Q: The target is an L7Ae/L30e/S12e/Gadd45 family ribosomal protein from Alicyclobacillus: MDDPTEPTPALAASELRTLNNWLGLAMRAGRMRVGSEAALAAVRARQAQLVVLAGDAGANVAKKFRDKCTYYQVPLLRGPDKDMFGRALGRRAVVVAAVLDAAFAERLRRSLLAIYGGEAFDETEGL

The starting minibinder is: SPSGAPSLAEVDELMESVLMRVSAIARRETKGFSPEEREAFARKVEAGLPNDPEGAELLRMMRQSPQFAEEARLFRALIRIILQ

Structure prediction before any mutation:
Amino acid sequence: MDDPTEPTPALAASELRTLNNWLGLAMRAGRMRVGSEAALAAVRARQAQLVVLAGDAGANVAKKFRDKCTYYQVPLLRGPDKDMFGRALGRRAVVVAAVLDAAFAERLRRSLLAIYGGEAFDETEGL
Amino acid sequence: SPSGAPSLAEVDELMESVLMRVSAIARRETKGFSPEEREAFARKVEAGLPNDPEGAELLRMMRQSPQFAEEARLFRALIRIILQ
């Protein structure tokens, strides 16, 4: 629980706002590829600098992207759940997206780790 | 400087805030611009952020501080990308 006397609700919302703004900026700049098909194409074309997988993505999609991102040496990070991810990108729901630009990817990685990756995250394969 | 150099997290927050303002201004100001007009607008913004004194000061501070040299370069690159 955060210390309510030091941080305000604006500070807690600031981290999430920052993530949403970086996602929106990357989308507006044409540096995002949204959805499984478009993200896989970007990975295979060696255009993806980062792949963000929704926190509630299904096991099959998660395994597919883990395998492809490992093969193509693309960082793969956990992001918001599908509905929140979609809202940040102006869509209904988003399972996965690829980031095509290293500068955006670096800033998104920082923001995503701050919100979703505070501890080492071990994803167990859903065999 | 007054030893109050911002942390990396504070720099990131300020950069994001400035980039959001830049994006909003560009969206309004460049409707109907030719590619040449867009490039000229982007060069003016990149050079000094003429309508954002806080962003201009941030960019100057980062350029003067060796520990933020990479952030300054990335900030300018992000401005270019946003203004395409």

A: All structures and outcomes here are computed predictions of the binding interface, not measurements.

Q: Binder Leu19, in helix 1, rests against target Trp22 and Leu25. Does mutating leucine 19 to tyrosine leave binding intact?

A: No, it impairs predicted binding. The variant cannot be placed confidently on the target, perhaps because the larger ring fits poorly.

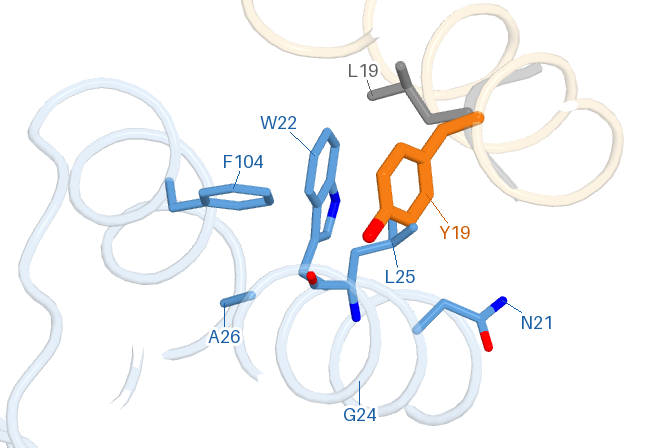
Leucine 19 to tyrosine, overlaid on the earlier pose near target Trp22 and Leu25, with the old side chain gray, the new orange and target residues blue. These views use one predicted model apiece and draw its polar contacts as dashes; some don't hold up in repeat predictions, and the text doesn't count them.

Q: Binder Asp12 forms a salt bridge with target Arg107, Leu78 contacts target Trp22, Ala103 and Phe104, and Ile82 grazes target Leu25, Ala29 and Phe104. With aspartate 12 to histidine, leucine 78 to methionine and isoleucine 82 to glutamine, is binding predicted to drop?

A: Yes, it's predicted to drop. No reliable pose emerges. Losing the negative charge may matter, but the trial isolates no mutation.

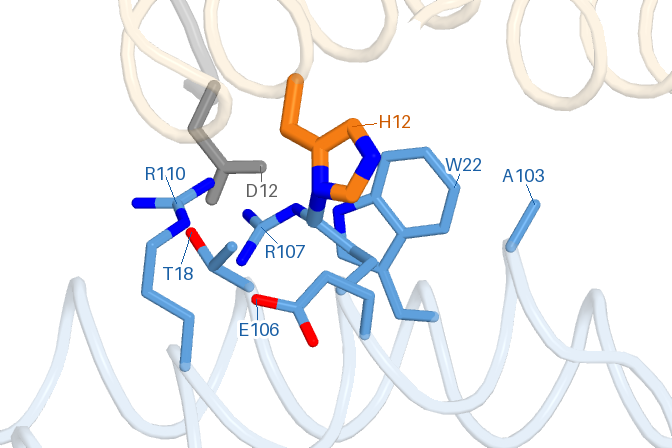
Aspartate 12 to histidine, near target Trp22, Arg107 and Arg110.

Q: Binder Glu16 touches target Thr18, Asn21 and Trp22, hydrogen bonding to Asn21. Tighter or looser binding after glutamate 16 to valine?

A: Much tighter, as modelled, so this becomes the template for further mutations. Valine keeps against Asn21 and Trp22 without the hydrogen bond. A compact nonpolar group probably suits the tryptophan's surroundings better than a charge.

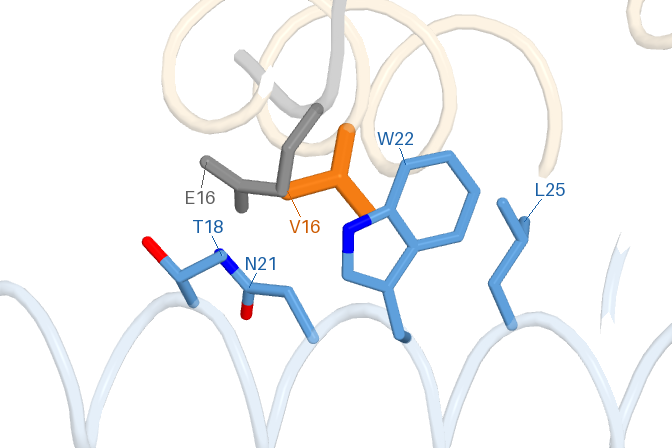
Glutamate 16 to valine, near target Thr18, Asn21 and Trp22.

Q: In helix 4, binder Leu78 meets target Trp22, Ala103 and Phe104. Should leucine 78 to glutamate be considered a gain-of-binding mutation?

A: No, predicted binding is about level, and the template stays. Glutamate retains the aromatic contacts and forms a salt bridge with target Arg107, which may offset the cost of putting charge on a nonpolar patch.

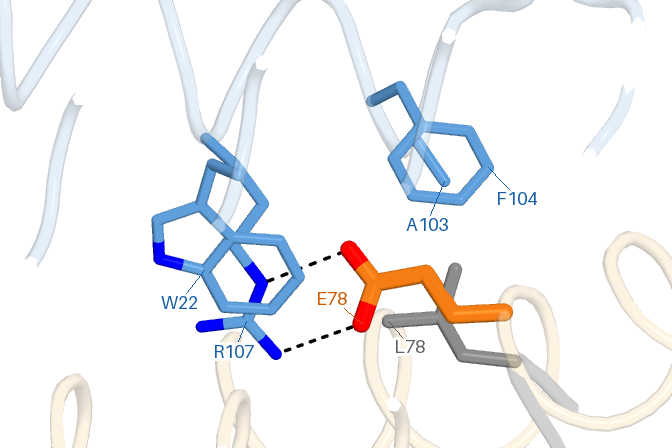
Leucine 78 to glutamate, near target Trp22, Phe104 and Arg107.

Q: Binder Ile82 leans on target Leu25. Does isoleucine 82 to valine make a weaker or stronger partner?

A: Apparently neither, by prediction, so isoleucine stays. Valine still reaches Leu25, suggesting the extra carbon adds little.

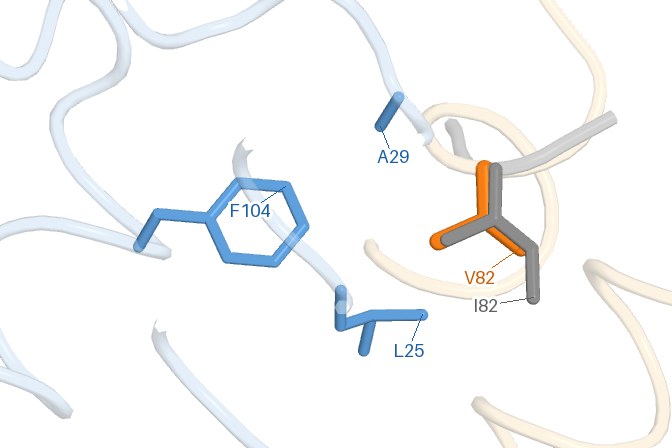
Isoleucine 82 to valine, near target Leu25, Ala29 and Phe104.

Q: Binder Leu19 still lies against target Trp22 and Leu25. Does leucine 19 to phenylalanine leave binding intact?

A: No, it greatly impairs modelled binding. The ring keeps Leu25 but loses Trp22, and binder Ile82 comes off Leu25. An aromatic group seems too bulky here.

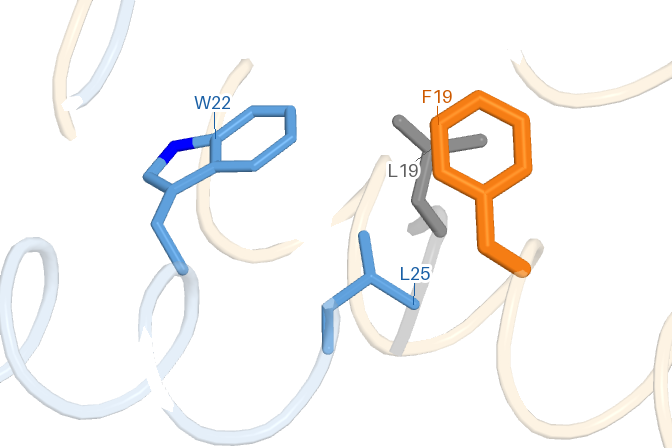
Leucine 19 to phenylalanine, beside target Trp22 and Leu25.

Q: Binder Ser17, in helix 1, has no consistent target contact. Assuming serine 17 to proline, is binding predicted to drop?

A: Yes, it's predicted to drop. Proline makes no lasting contact either, while binder Met15 gains target Arg107 and binder Ile82 loses target Leu25. Proline may distort the helix.

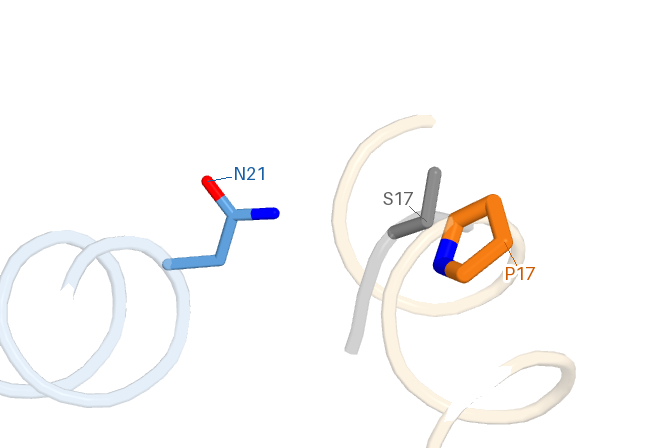
Serine 17 to proline, near target Asn21.

Q: Binder Asp12 now touches and hydrogen bonds to target Trp22, and pairs with target Arg107. Tighter or looser after aspartate 12 to tryptophan?

A: Far looser, in the prediction. The binder's placement becomes uncertain, plausibly because a bulky neutral ring cannot replace the salt bridge.

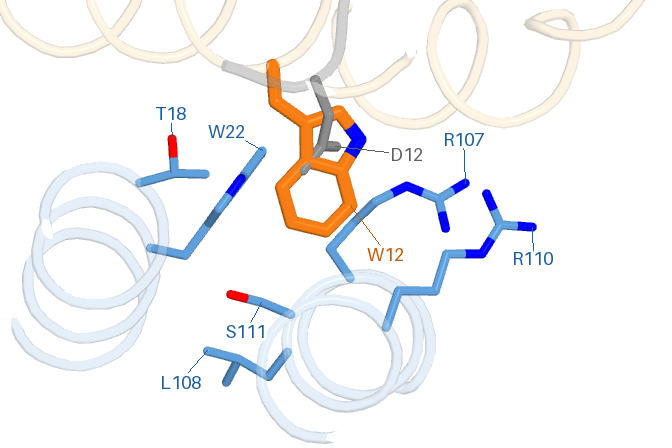
Aspartate 12 to tryptophan, near target Trp22, Arg107 and Arg110.

Q: Binder Leu8 contacts target Arg110. Does leucine 8 to proline count as a gain of binding?

A: Yes, it gains predicted binding and joins the template. Proline also contacts Arg110, so the contacts don't explain the gain. Its position near the start of helix 1 may make proline easier to accommodate.

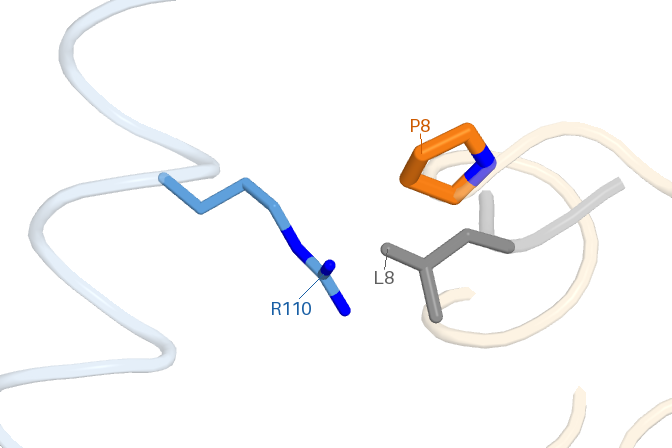
Leucine 8 to proline, beside target Arg110.

Q: Binder loop residue Gln67 brushes target Arg110. In helix 4, Glu70 has no regular partner, and Leu74 meets target Ala103 and Arg107. Weaker or stronger with glutamine 67 to arginine, glutamate 70 to phenylalanine and leucine 74 to isoleucine?

A: Much weaker, it appears from the prediction. Arg67 finds no steady partner, Phe70 reaches target Glu106 and Arg110, and Ile74 loses Arg107. Binder Pro8 and Asp12 lose their links to Arg110. Disruption around these arginines may be responsible, though no single mutation can be blamed.

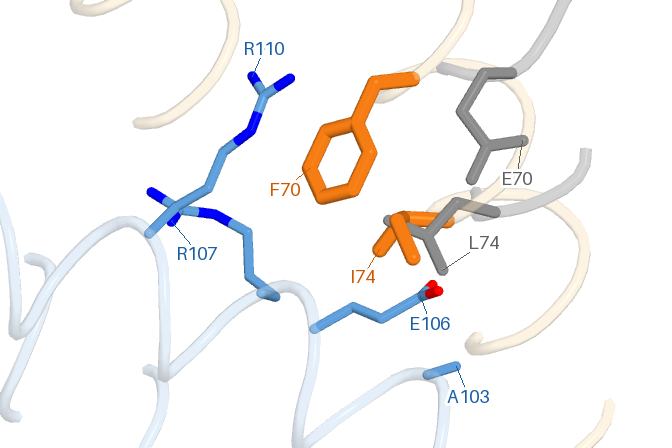
Leucine 74 to isoleucine and glutamate 70 to phenylalanine, near target Ala103, Glu106, Arg107 and Arg110.

Q: The binder's terminal Gln84 hydrogen bonds to target Arg31. Does glutamine 84 to histidine leave binding intact?

A: No, predicted binding suffers. Histidine only skims Arg31, and new contacts elsewhere apparently fail to compensate for the lost hydrogen bond.

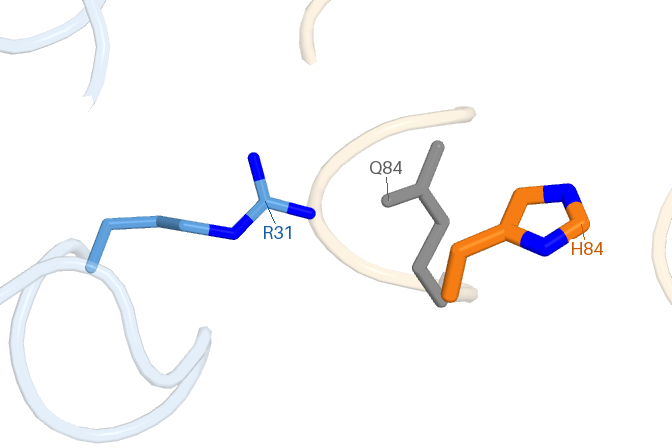
Glutamine 84 to histidine, beside target Arg31.

Q: Binder Arg27 sits near the similarly charged target Arg28. Leu78 contacts target Trp22, Ala103 and Phe104, and Ile81 contacts target Arg31, Asp101 and Phe104. With arginine 27 to glutamine, leucine 78 to phenylalanine and isoleucine 81 to alanine, is binding predicted to drop?

A: Yes, it's predicted to drop sharply. Gln27 removes the like-charge pairing and Phe78 adds target Arg107. Ala81 keeps Phe104 and makes a backbone hydrogen bond to Arg31, but loses Asp101. Binder Glu71 loses its salt bridges to target Arg107 and Arg110. The losses may outweigh the gains, but the mutations' effects can't be separated.

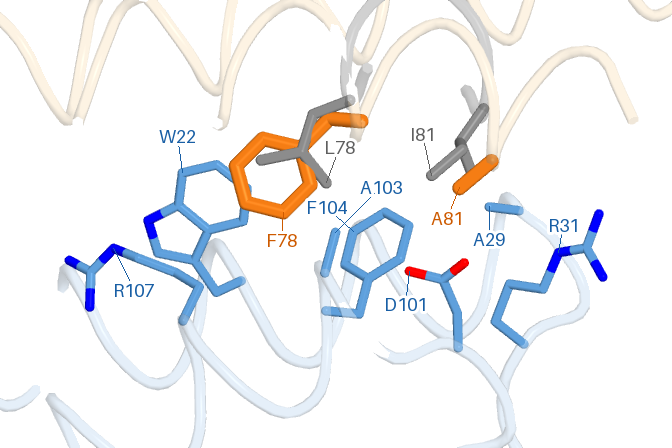
Leucine 78 to phenylalanine and isoleucine 81 to alanine, near target Trp22, Arg31 and Phe104.

Q: Binder Ile82 rests on target Leu25. Tighter or looser after isoleucine 82 to phenylalanine?

A: Much looser, as computed. The ring keeps Leu25 and adds target Arg28, Ala29 and Phe104, so contacts alone don't explain it. Crowding is one possibility.

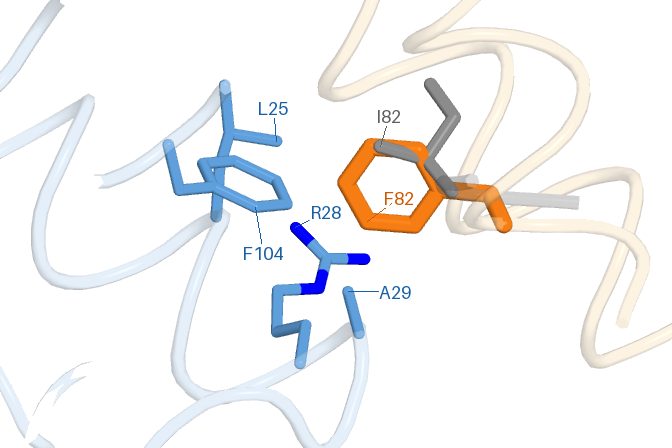
Isoleucine 82 to phenylalanine, near target Leu25, Arg28, Ala29 and Phe104.

Q: Binder Ser23 hardly reaches target Leu25 and Arg28. Leu78 still meets target Trp22, Ala103 and Phe104, and Ile81 target Arg31, Asp101 and Phe104. Do serine 23 to histidine, leucine 78 to glutamate and isoleucine 81 to valine make a gain-of-binding variant?

A: Yes, it gains modelled binding, and all three enter the template. His23 settles against Leu25 and Arg28, Glu78 adds a salt bridge to target Arg107, and Val81 keeps Arg31 and Phe104. Glu78 alone is neutral on an earlier template, so the gain may involve histidine's packing or the combination.

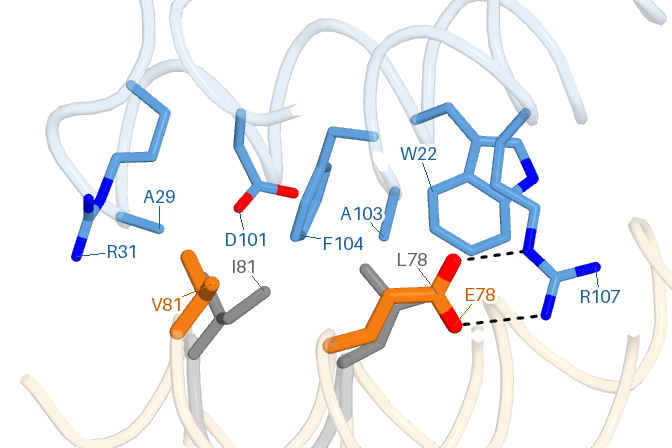
Leucine 78 to glutamate and isoleucine 81 to valine, near target Trp22, Arg31, Phe104 and Arg107.

Q: Binder Leu74 now contacts target Ala103, Glu106 and Arg107. Does leucine 74 to glutamate make a weaker or stronger partner?

A: Far weaker, the prediction suggests. There is no dependable pose. Glutamate probably sacrifices nonpolar packing and may repel Glu106.

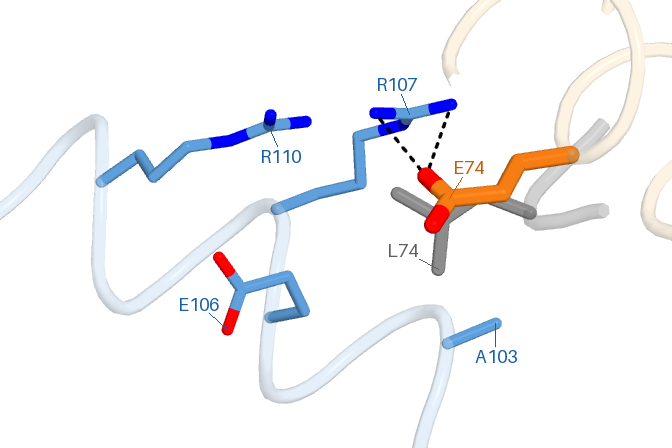
Leucine 74 to glutamate, near target Ala103, Glu106 and Arg107.

Q: Binder Asp12 and Glu71 both pair with target Arg107 and Arg110, and Asp12 has a backbone hydrogen bond with target Trp22. Binder Met20 touches target Asn21 and Leu25. Do aspartate 12 to glutamate, methionine 20 to tryptophan and glutamate 71 to glutamine leave binding intact?

A: No, they severely impair predicted binding. The complex has no clear arrangement. Added bulk or lost charge could contribute, but neither is isolated.

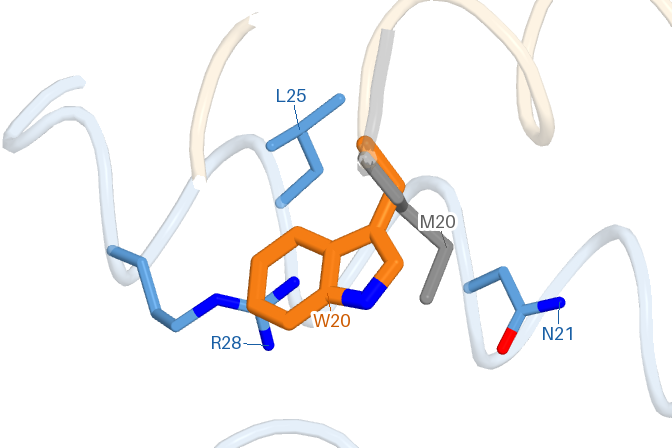
Methionine 20 to tryptophan, overlaid on the earlier pose near target Asn21, Leu25 and Arg28.

Q: In this template, binder Leu19 contacts target Trp22 and Leu25. Assuming leucine 19 to tyrosine here, is binding predicted to drop?

A: Yes, it's predicted to drop steeply. Placement is again uncertain, consistent with too little room for an aromatic ring.

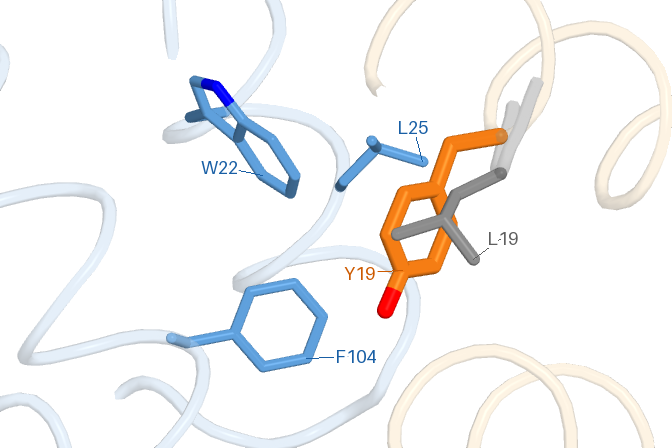
Leucine 19 to tyrosine, near target Trp22, Leu25 and Phe104.

Q: Which design comes out best?

A: The one carrying Pro8, Val16, His23, Glu78 and Val81, which has a confidently modelled interface and far better predicted binding than the start: SPSGAPSPAEVDELMVSVLMRVHAIARRETKGFSPEEREAFARKVEAGLPNDPEGAELLRMMRQSPQFAEEARLFRAEIRVILQ

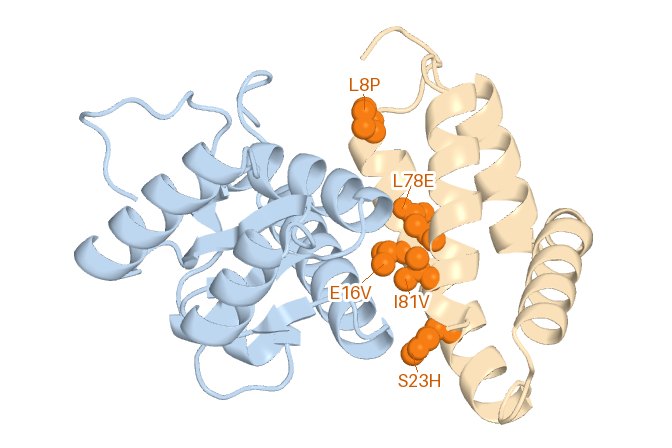
The final complex, with the target pale blue, the binder pale orange and mutated side chains as orange spheres.

Q: What does this target want from a binder?

A: The predictions favor nonpolar, nonaromatic side chains at binder positions 16, 19 and 82, against target Trp22, Leu25 and Phe104. Val16 brings the largest gain, position 19 prefers leucine to the rings tried, and position 82 accepts isoleucine or valine. Binder Met20, His23, Leu74 and Val81 extend the packing, though positions 20, 23 and 81 change only in combinations. Position 78 takes leucine or glutamate.

Around that patch, they favor acidic binder Asp12 and Glu71 facing target Arg107 and Arg110, and binder Gln84 hydrogen bonding to target Arg31. In the binder, they disfavor aromatic rings at 12, 19 and 82, glutamate at 74, histidine at 84, and proline in mid-helix at 17, although proline helps at 8.